Client: The target is a Kytococcus protein annotated as polyketide cyclase / dehydrase and lipid transport, possibly a single domain of it: MRLSESVTVHAPLHEVFERLRELDQAQQHVQGIESIEVLHGPARMEVGTRWRETRRMWGQDATEEMEVVELVEGSHYVTEAVHEGMRYTSGFRVTPVGTGRGEATRVTMDFAAEALTRRSRVAAAMMRPMARVVAKECRKDLLDVKASFEG

The starting minibinder is: DVFVDRVVDFVRFVIESGDEILYRDFVEGARELVEMLRDLGDREAERLARRAVRIVLELGRASRRGASRSELERLLRRLRRALERIADRYANQ

Modelled complex:
């Protein structure tokens, strides 16, 4: 499963990327996040930063451990979670919008889930209908980030 | 089984929401499960998945006609049982 969601944020690219990079900012602004517990490394993400993130999903807590596996300043980062034979990959990319102004930034969130085993392939097929809900959560997260700049 | 619990809870959410787009997406996903298990050559799992599809279709019809919570929960328990039997076949790989 792969999905991608985008919004335009009316703020300079560097400011947008730095806010996305900071776990304390994510917890403050992203309403879908119930809690974040940093497990390793700094809360301002670097490769190797790890945290436990809890979200409320249709009346249940969903907790995942995430790790930054790639980060390019002013461009993007990639996180990974491995759970029960599934590898989840997510991340944000920032690109400029318009010419010569630098006042708007396109933020794209990418998400992918890959089955690592036959059991997880069967499980992934049973959970395929959840992809639409995941996409809505991703878009909601992006809108929260946008609102943190634009009010 | 954690995955079966999540699927059944999601189906309950979809049925209770009345969201026809989510319901249609779920039916399509359940049919894809049948095809995947057929391609794996697991005839018993394929049979169980076809039963699961029939139960999901029945859930949709019952919901549209205003069936009681008791009837809907009975259908959800039948769905859970079918999915648990599929999952059990792959529990240890």
């Amino acid at each position: 499963m792969r999905l991608s969601e985008s919004v335009t944020v009316h703020a300079p690219l560097h400011e947008v990327f730095e806010r996305l990079r900071e776990l304390d900012q994510a917890q403050q602004h992203v309403q879908g996040i119930e809690s974040i517990e940093v497990l390793h490394g700094p809360a301002r993400m670097e490769v190797g930063t790890r945290w436990r993130e809890t979200r409320r999903m249709w009346g249940q807590d969903a907790t995942e451990e995430m790790e930054v596996v790639e980060l390019v300043e002013g461009s993007h980062y990639v996180t990974e979670a491995v759970h029960e034979g599934m590898r989840y990959t997510s991340g944000f990319r920032v690109t400029p919008v318009g010419t010569g102004r630098g006042e708007a930034t396109r933020v794209t969130m990418d998400f992918a889930a890959e089955a690592l085993t036959r059991r997880s392939r069967v499980a992934a097929a049973m959970m395929r209908p959840m992809a639409r809900v995941v996409a809505k959560e991703c878009r909601k997260d992006l809108l929260d980030v946008k609102a943190s700049f634009e009010g | 089984d954690v995955f079966v619990d999540r699927v059944v809870d999601f189906v309950r959410f979809v049925i209770e929401s009345g969201d026809e787009i989510l319901y249609r997406d779920f039916v399509e996903g359940a049919r894809e499960l049948v095809e995947m298990l057929r391609d794996l050559g697991d005839r018993e799992a394929e049979r169980l998945a076809r039963r699961a599809v029939r139960i999901v279709l029945e859930l949709g019809r019952a919901s549209r006609r205003g069936a009681s919570r008791s009837e809907l929960e009975r259908l959800l328990r039948r769905l859970r049982r079918a999915l648990e039997r599929i999952a059990d076949r792959y529990a240890n790989q």

Consultant: All the structures and binding changes here are computed predictions, not measurements.

Client: The first trial is Arg6Glu in the binder. Is that affinity-enhancing, affinity-reducing or affinity-neutral?

Consultant: Affinity-neutral, by prediction. Arg6, in helix 1, only grazes the target's Trp58, His83, Met127 and Met130. Glutamate stays just as peripheral, though binder Asp9 loses its hydrogen bond to target Gln60. Charge seems to matter little at this edge.

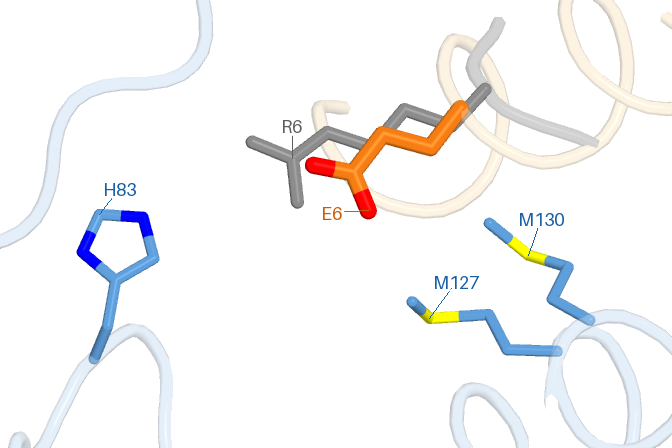
Arg6Glu, with the old side chain in gray, the new one in orange, and target His83, Met127 and Met130 in blue. Throughout, dashed lines are the polar contacts of just the one model drawn; some don't hold up in repeat predictions, and the text doesn't count them.

Client: Up, down or flat: how does Asp25Leu affect binding?

Consultant: Down, in the model. Asp25, in helix 2, forms a salt bridge with target Arg132. Leucine can rest against that arginine but cannot pair with its charge, which probably explains the loss.

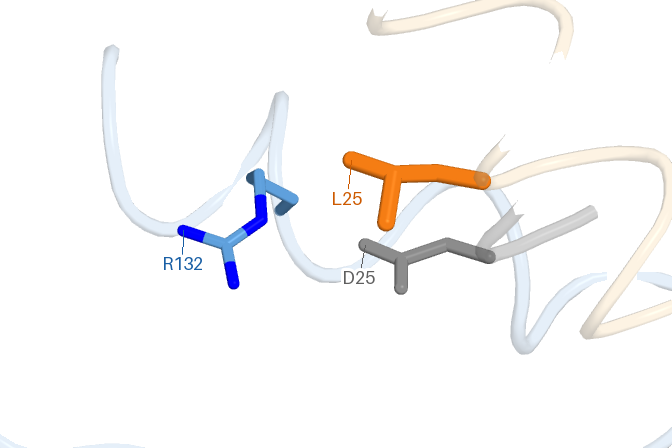
Asp25Leu, shown with target Arg132.

Client: Is Ile86Lys expected to increase affinity?

Consultant: No, a decrease is expected. Ile86, in helix 4, lightly brushes target Val122. The variant has no reliable predicted placement on the target, so its contacts are uncertain. A charge may be unwelcome in a spot suited to a hydrophobic side chain.

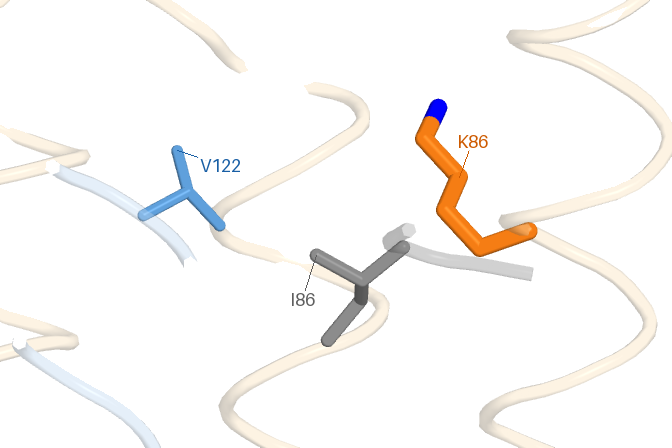
Ile86Lys near target Val122, with the variant laid onto the earlier design's pose.

Client: How would you categorise Tyr90Leu?

Consultant: As affinity-reducing, going by the prediction. Tyr90, in helix 4, lies against the target's Arg118, Arg119 and Val122. Leucine keeps only Val122, and binder Gln93 also loses touch with Arg118. A broad aromatic ring likely covers the long arginine side chains better than leucine can.

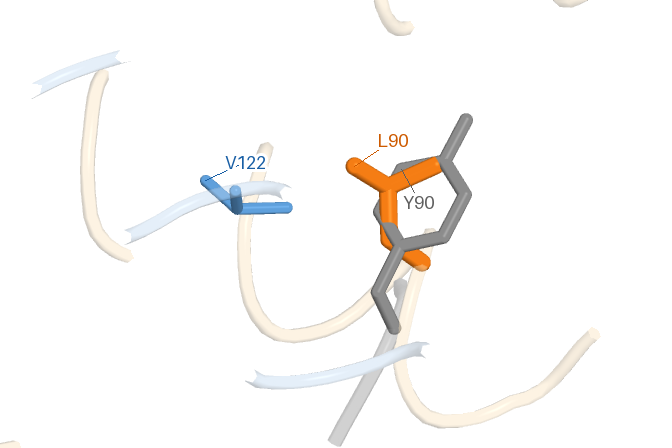
Tyr90Leu beside target Val122, with the old binder laid onto the new pose.

Client: Does Glu28Phe send binding up or down, or leave it flat?

Consultant: Flat, as computed. Neither glutamate nor phenylalanine makes a lasting target contact from this helix 2 position, so the added hydrophobic surface apparently finds no partner.

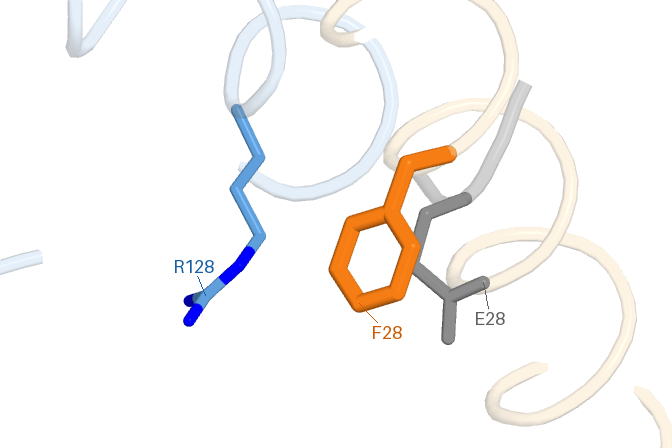
Glu28Phe, shown with target Arg128.

Client: Should we expect higher affinity from Phe10Tyr?

Consultant: Yes, an increase is expected. Phe10, in helix 1, sits against the target's Trp58, Pro129, Met130 and Val133. Tyrosine keeps these apart from Pro129, while binder Met36 loses target Ala125. No hydrogen bond appears for the hydroxyl, so the contacts leave the gain unexplained. This variant becomes the baseline.

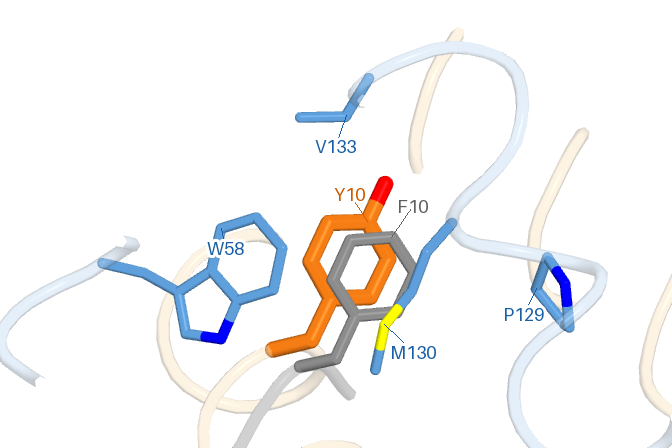
Phe10Tyr among target Trp58, Pro129, Met130 and Val133.

Client: Which category does Leu40Trp fall into?

Consultant: It is predicted to be affinity-enhancing. Leu40, in helix 2, hardly reaches the target's Arg118, Arg121 and Val122, whereas tryptophan settles against them. Binder Met36 regains Ala125, although Leu33 loses target Met126. The large indole plausibly fills a gap, covering the valine and the hydrocarbon stems of the arginines. Trp40 joins Tyr10 in the baseline.

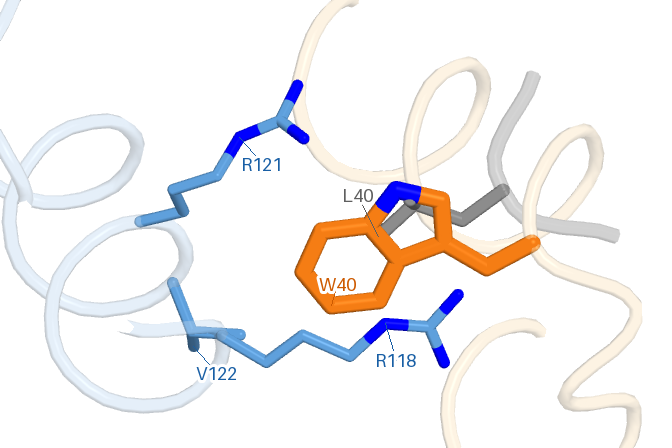
Leu40Trp beside target Arg118, Arg121 and Val122.

Client: Up, down or flat for Ala91Leu?

Consultant: Predicted binding goes down. In this loop near the binder's C-terminus, alanine and leucine alike only skim target Arg119. Elsewhere, binder Asp25, Ala30 and Glu32 gain packing, while Val7 and Met36 lose some. That mixed exchange offers no clear cause.

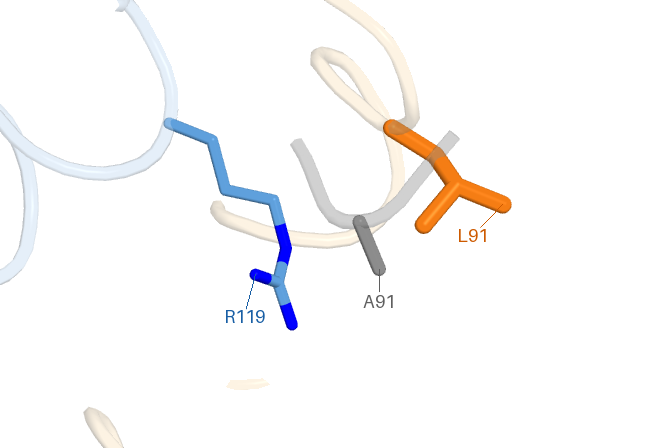
Ala91Leu, shown with target Arg119.

Client: Is Phe26Tyr expected to raise affinity?

Consultant: No, no change is expected. Either ring leans on target Pro129 from helix 2, and the hydroxyl picks up no new interaction. The baseline keeps Phe26.

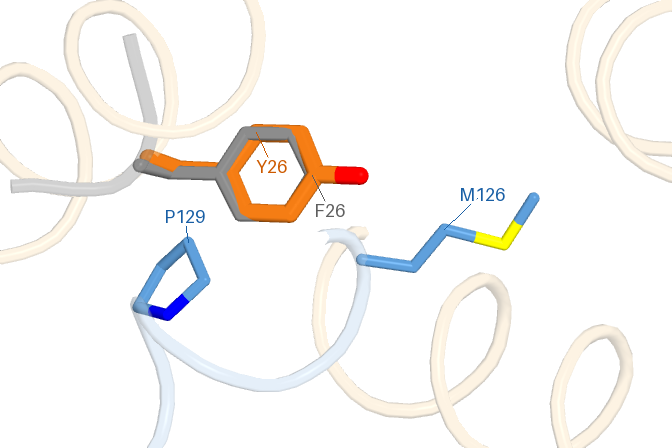
Phe26Tyr near target Met126 and Pro129.

Client: Is Leu83Met enhancing, reducing or neutral?

Consultant: Neutral for predicted affinity. Leu83, in helix 4, touches target Met126, and methionine does the same. The two are hydrophobic and similar in size, so either seems adequate.

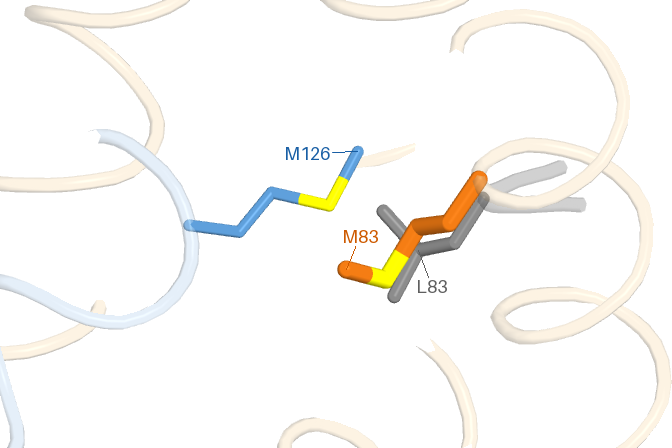
Leu83Met beside target Met126.

Client: Which way does binding move with Ile15Leu?

Consultant: It stays flat in the model. This helix 1 position has no persistent contact with the target before or after, and the substitution merely moves a branch in the side chain.

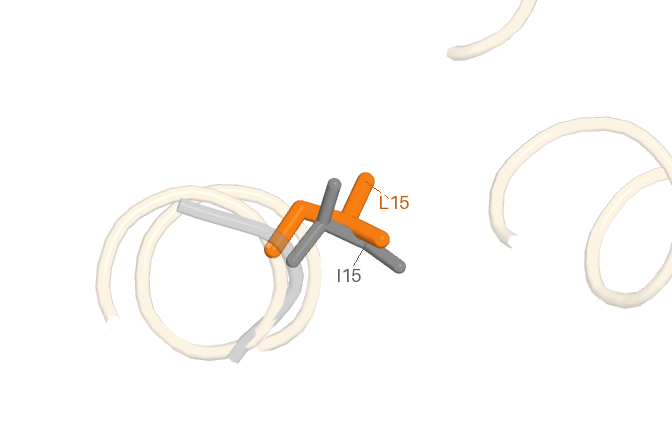
Ile15Leu, with no target residue close enough to be drawn.

Client: Would you expect Leu22Lys to increase affinity?

Consultant: No, a large decrease is expected. Leu22, in helix 2, nestles against the target's Arg132 and Val133. Lysine gives up that packing and puts a positive charge near target Lys136. Binder Val7 also loses Met130, and Ile21 loses Arg132. Charge repulsion and lost hydrophobic contact probably compound each other.

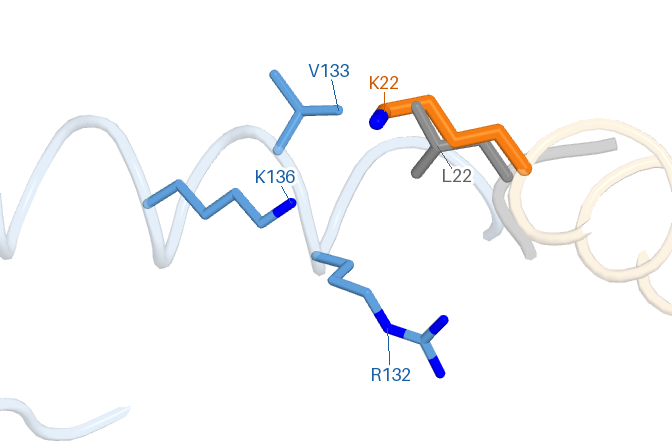
Leu22Lys with target Arg132, Val133 and Lys136.

Client: What is the category for Tyr10Met?

Consultant: Affinity-neutral, as modelled. Tyr10 contacts the target's Trp58, Met130 and Val133. Methionine keeps Trp58 and shifts to Met127 and Pro129, with gains and losses at other binder residues too. This hydrophobic patch apparently accepts a flexible chain in place of a ring. Tyr10 stays in the baseline.

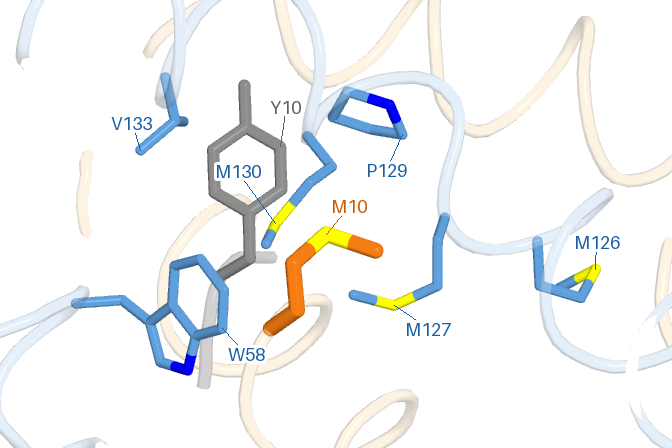
Tyr10Met among target Trp58, Met126, Met127, Pro129, Met130 and Val133.

Client: And Phe26Gln: up, down or flat?

Consultant: Up, the prediction says. Like phenylalanine, glutamine rests on target Pro129, but it also hydrogen-bonds to the backbone of target Met126. Tyrosine made no such bond, so the amide's placement may be what counts. Helix 1 contacts shift as well: Arg6 gains a hydrogen bond to target His83, Phe3 and Val7 change partners, and Tyr10 loses Val133. The baseline now carries Tyr10, Gln26 and Trp40.

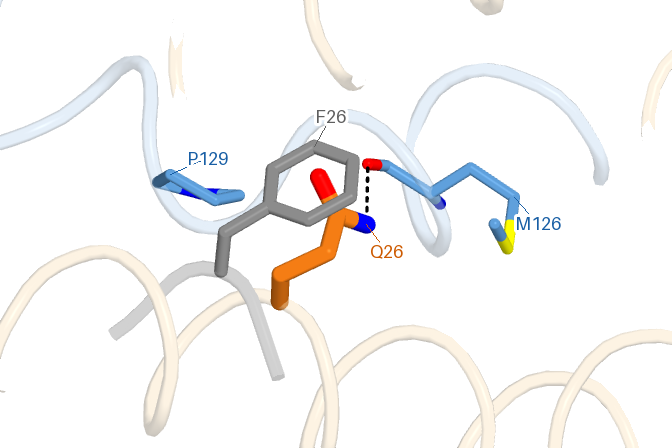
Phe26Gln beside target Met126 and Pro129.

Client: Is an affinity increase expected from Val14Ala?

Consultant: No, the expectation is a steep decrease. Val14, in helix 1, presses on target Pro129, and alanine is too short to hold that contact. Among other shifts, Gln26 loses its backbone hydrogen bond, and binder Phe3 and Glu28 lose target Arg119 and Arg128, respectively. The valine may therefore support the fit well beyond its own contact.

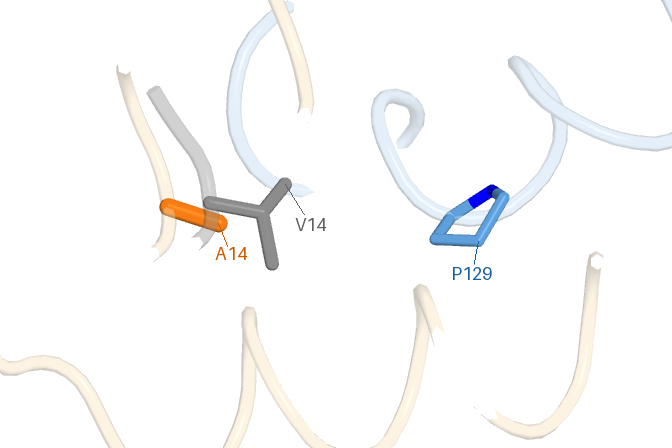
Val14Ala, shown with target Pro129.

Client: How do you categorise Arg6Glu on the present baseline?

Consultant: Again affinity-neutral in the prediction. Arg6 now hydrogen-bonds to target His83, and so does glutamate. Histidine can donate or accept a hydrogen bond, which may let it suit either partner. Arg6 remains.

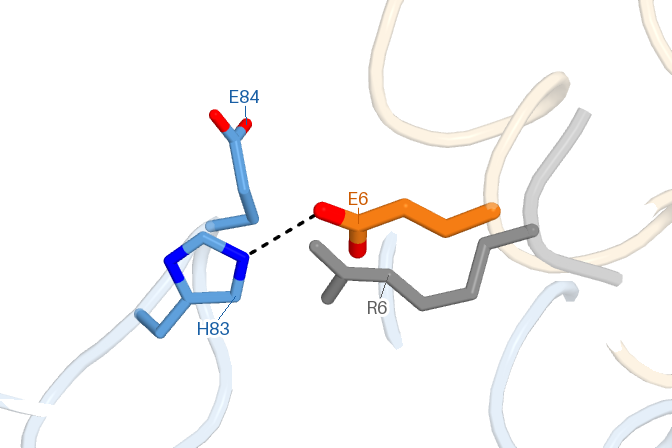
Arg6Glu near target His83 and Glu84.

Client: Does Tyr10Phe take binding up or down, or leave it flat?

Consultant: Computed binding goes up. Tyr10 at this stage touches the target's Trp58, Met127 and Met130, and phenylalanine adds Pro129 and Val133. This reverses the earlier preference, suggesting that the better ring depends on the surrounding design, which has since acquired Trp40 and Gln26. Phe10 returns to the baseline.

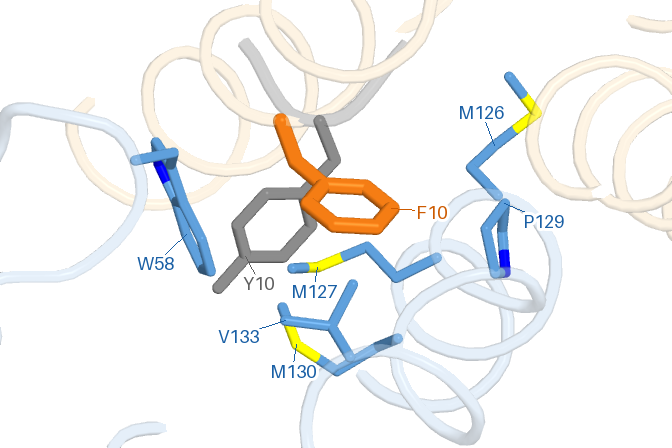
Tyr10Phe among target Trp58, Met126, Met127, Pro129, Met130 and Val133.

Client: Is Leu33Lys expected to improve affinity?

Consultant: No, a decrease is expected. Leu33, in helix 2, covers the target's Val122, Ala125 and Met126. Lysine loses Ala125, and binder Leu83 loses Met126, although Trp40 gains contact with Val122. The lysine's carbon chain preserves some packing, but its charge probably suits this nonpolar surface poorly.

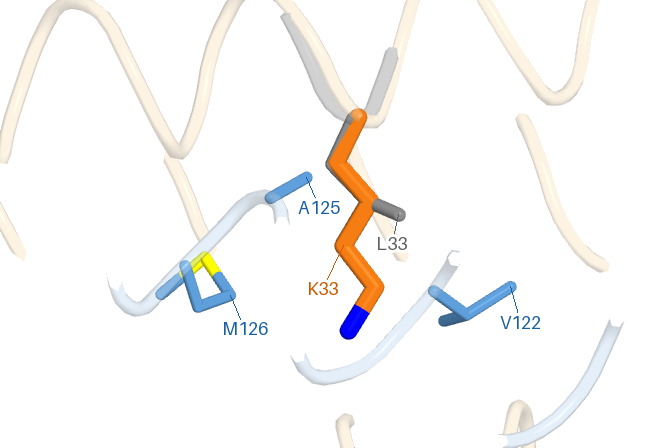
Leu33Lys beside target Val122, Ala125 and Met126.

Client: Which design comes out best overall?

Consultant: The one with Phe26Gln and Leu40Trp, and with position 10 back at its original phenylalanine. It is predicted to bind far better than the start, and its interface is modelled with confidence. Its sequence is: DVFVDRVVDFVRFVIESGDEILYRDQVEGARELVEMLRDWGDREAERLARRAVRIVLELGRASRRGASRSELERLLRRLRRALERIADRYANQ

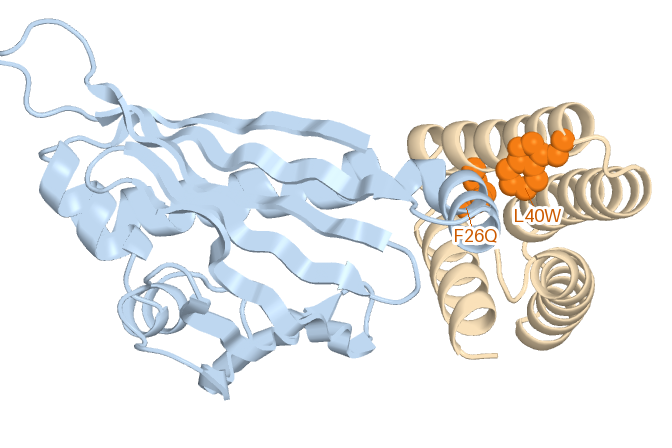
The final complex, with the target in pale blue, the binder in pale orange and the side chains that differ from the start as orange spheres.

Client: So what does this target want from a binder?

Consultant: The predictions favor hydrophobic coverage of the helical stretch from target Arg118 to Val133, together with Trp58. On the binder, that means valine over alanine at 14, against Pro129, and leucine over lysine at 22 and 33. Position 10 takes a sizeable, largely nonpolar side chain, with phenylalanine preferred in the final setting. Large aromatics, Trp40 and Tyr90, suit the arginines around target Val122.

Polar groups are favored where they have a definite partner: Asp25 with target Arg132, and Gln26 with the backbone of Met126. The final model also has salt bridges from binder Asp1 to Arg119 and Glu32 to Arg128, and packing by Phe3, Val7, Phe13 and Met36, though no trial substitutes these. Positions 6, 15, 28 and 83 tolerate the changes tried without a predicted gain.

The predictions argue against shrinking Val14 or Tyr90, removing the charge at 25, or putting leucine at 91. They also disfavor lysine at the hydrophobic positions 22, 33 and 86, most strongly at 22, where it approaches the target's own Lys136.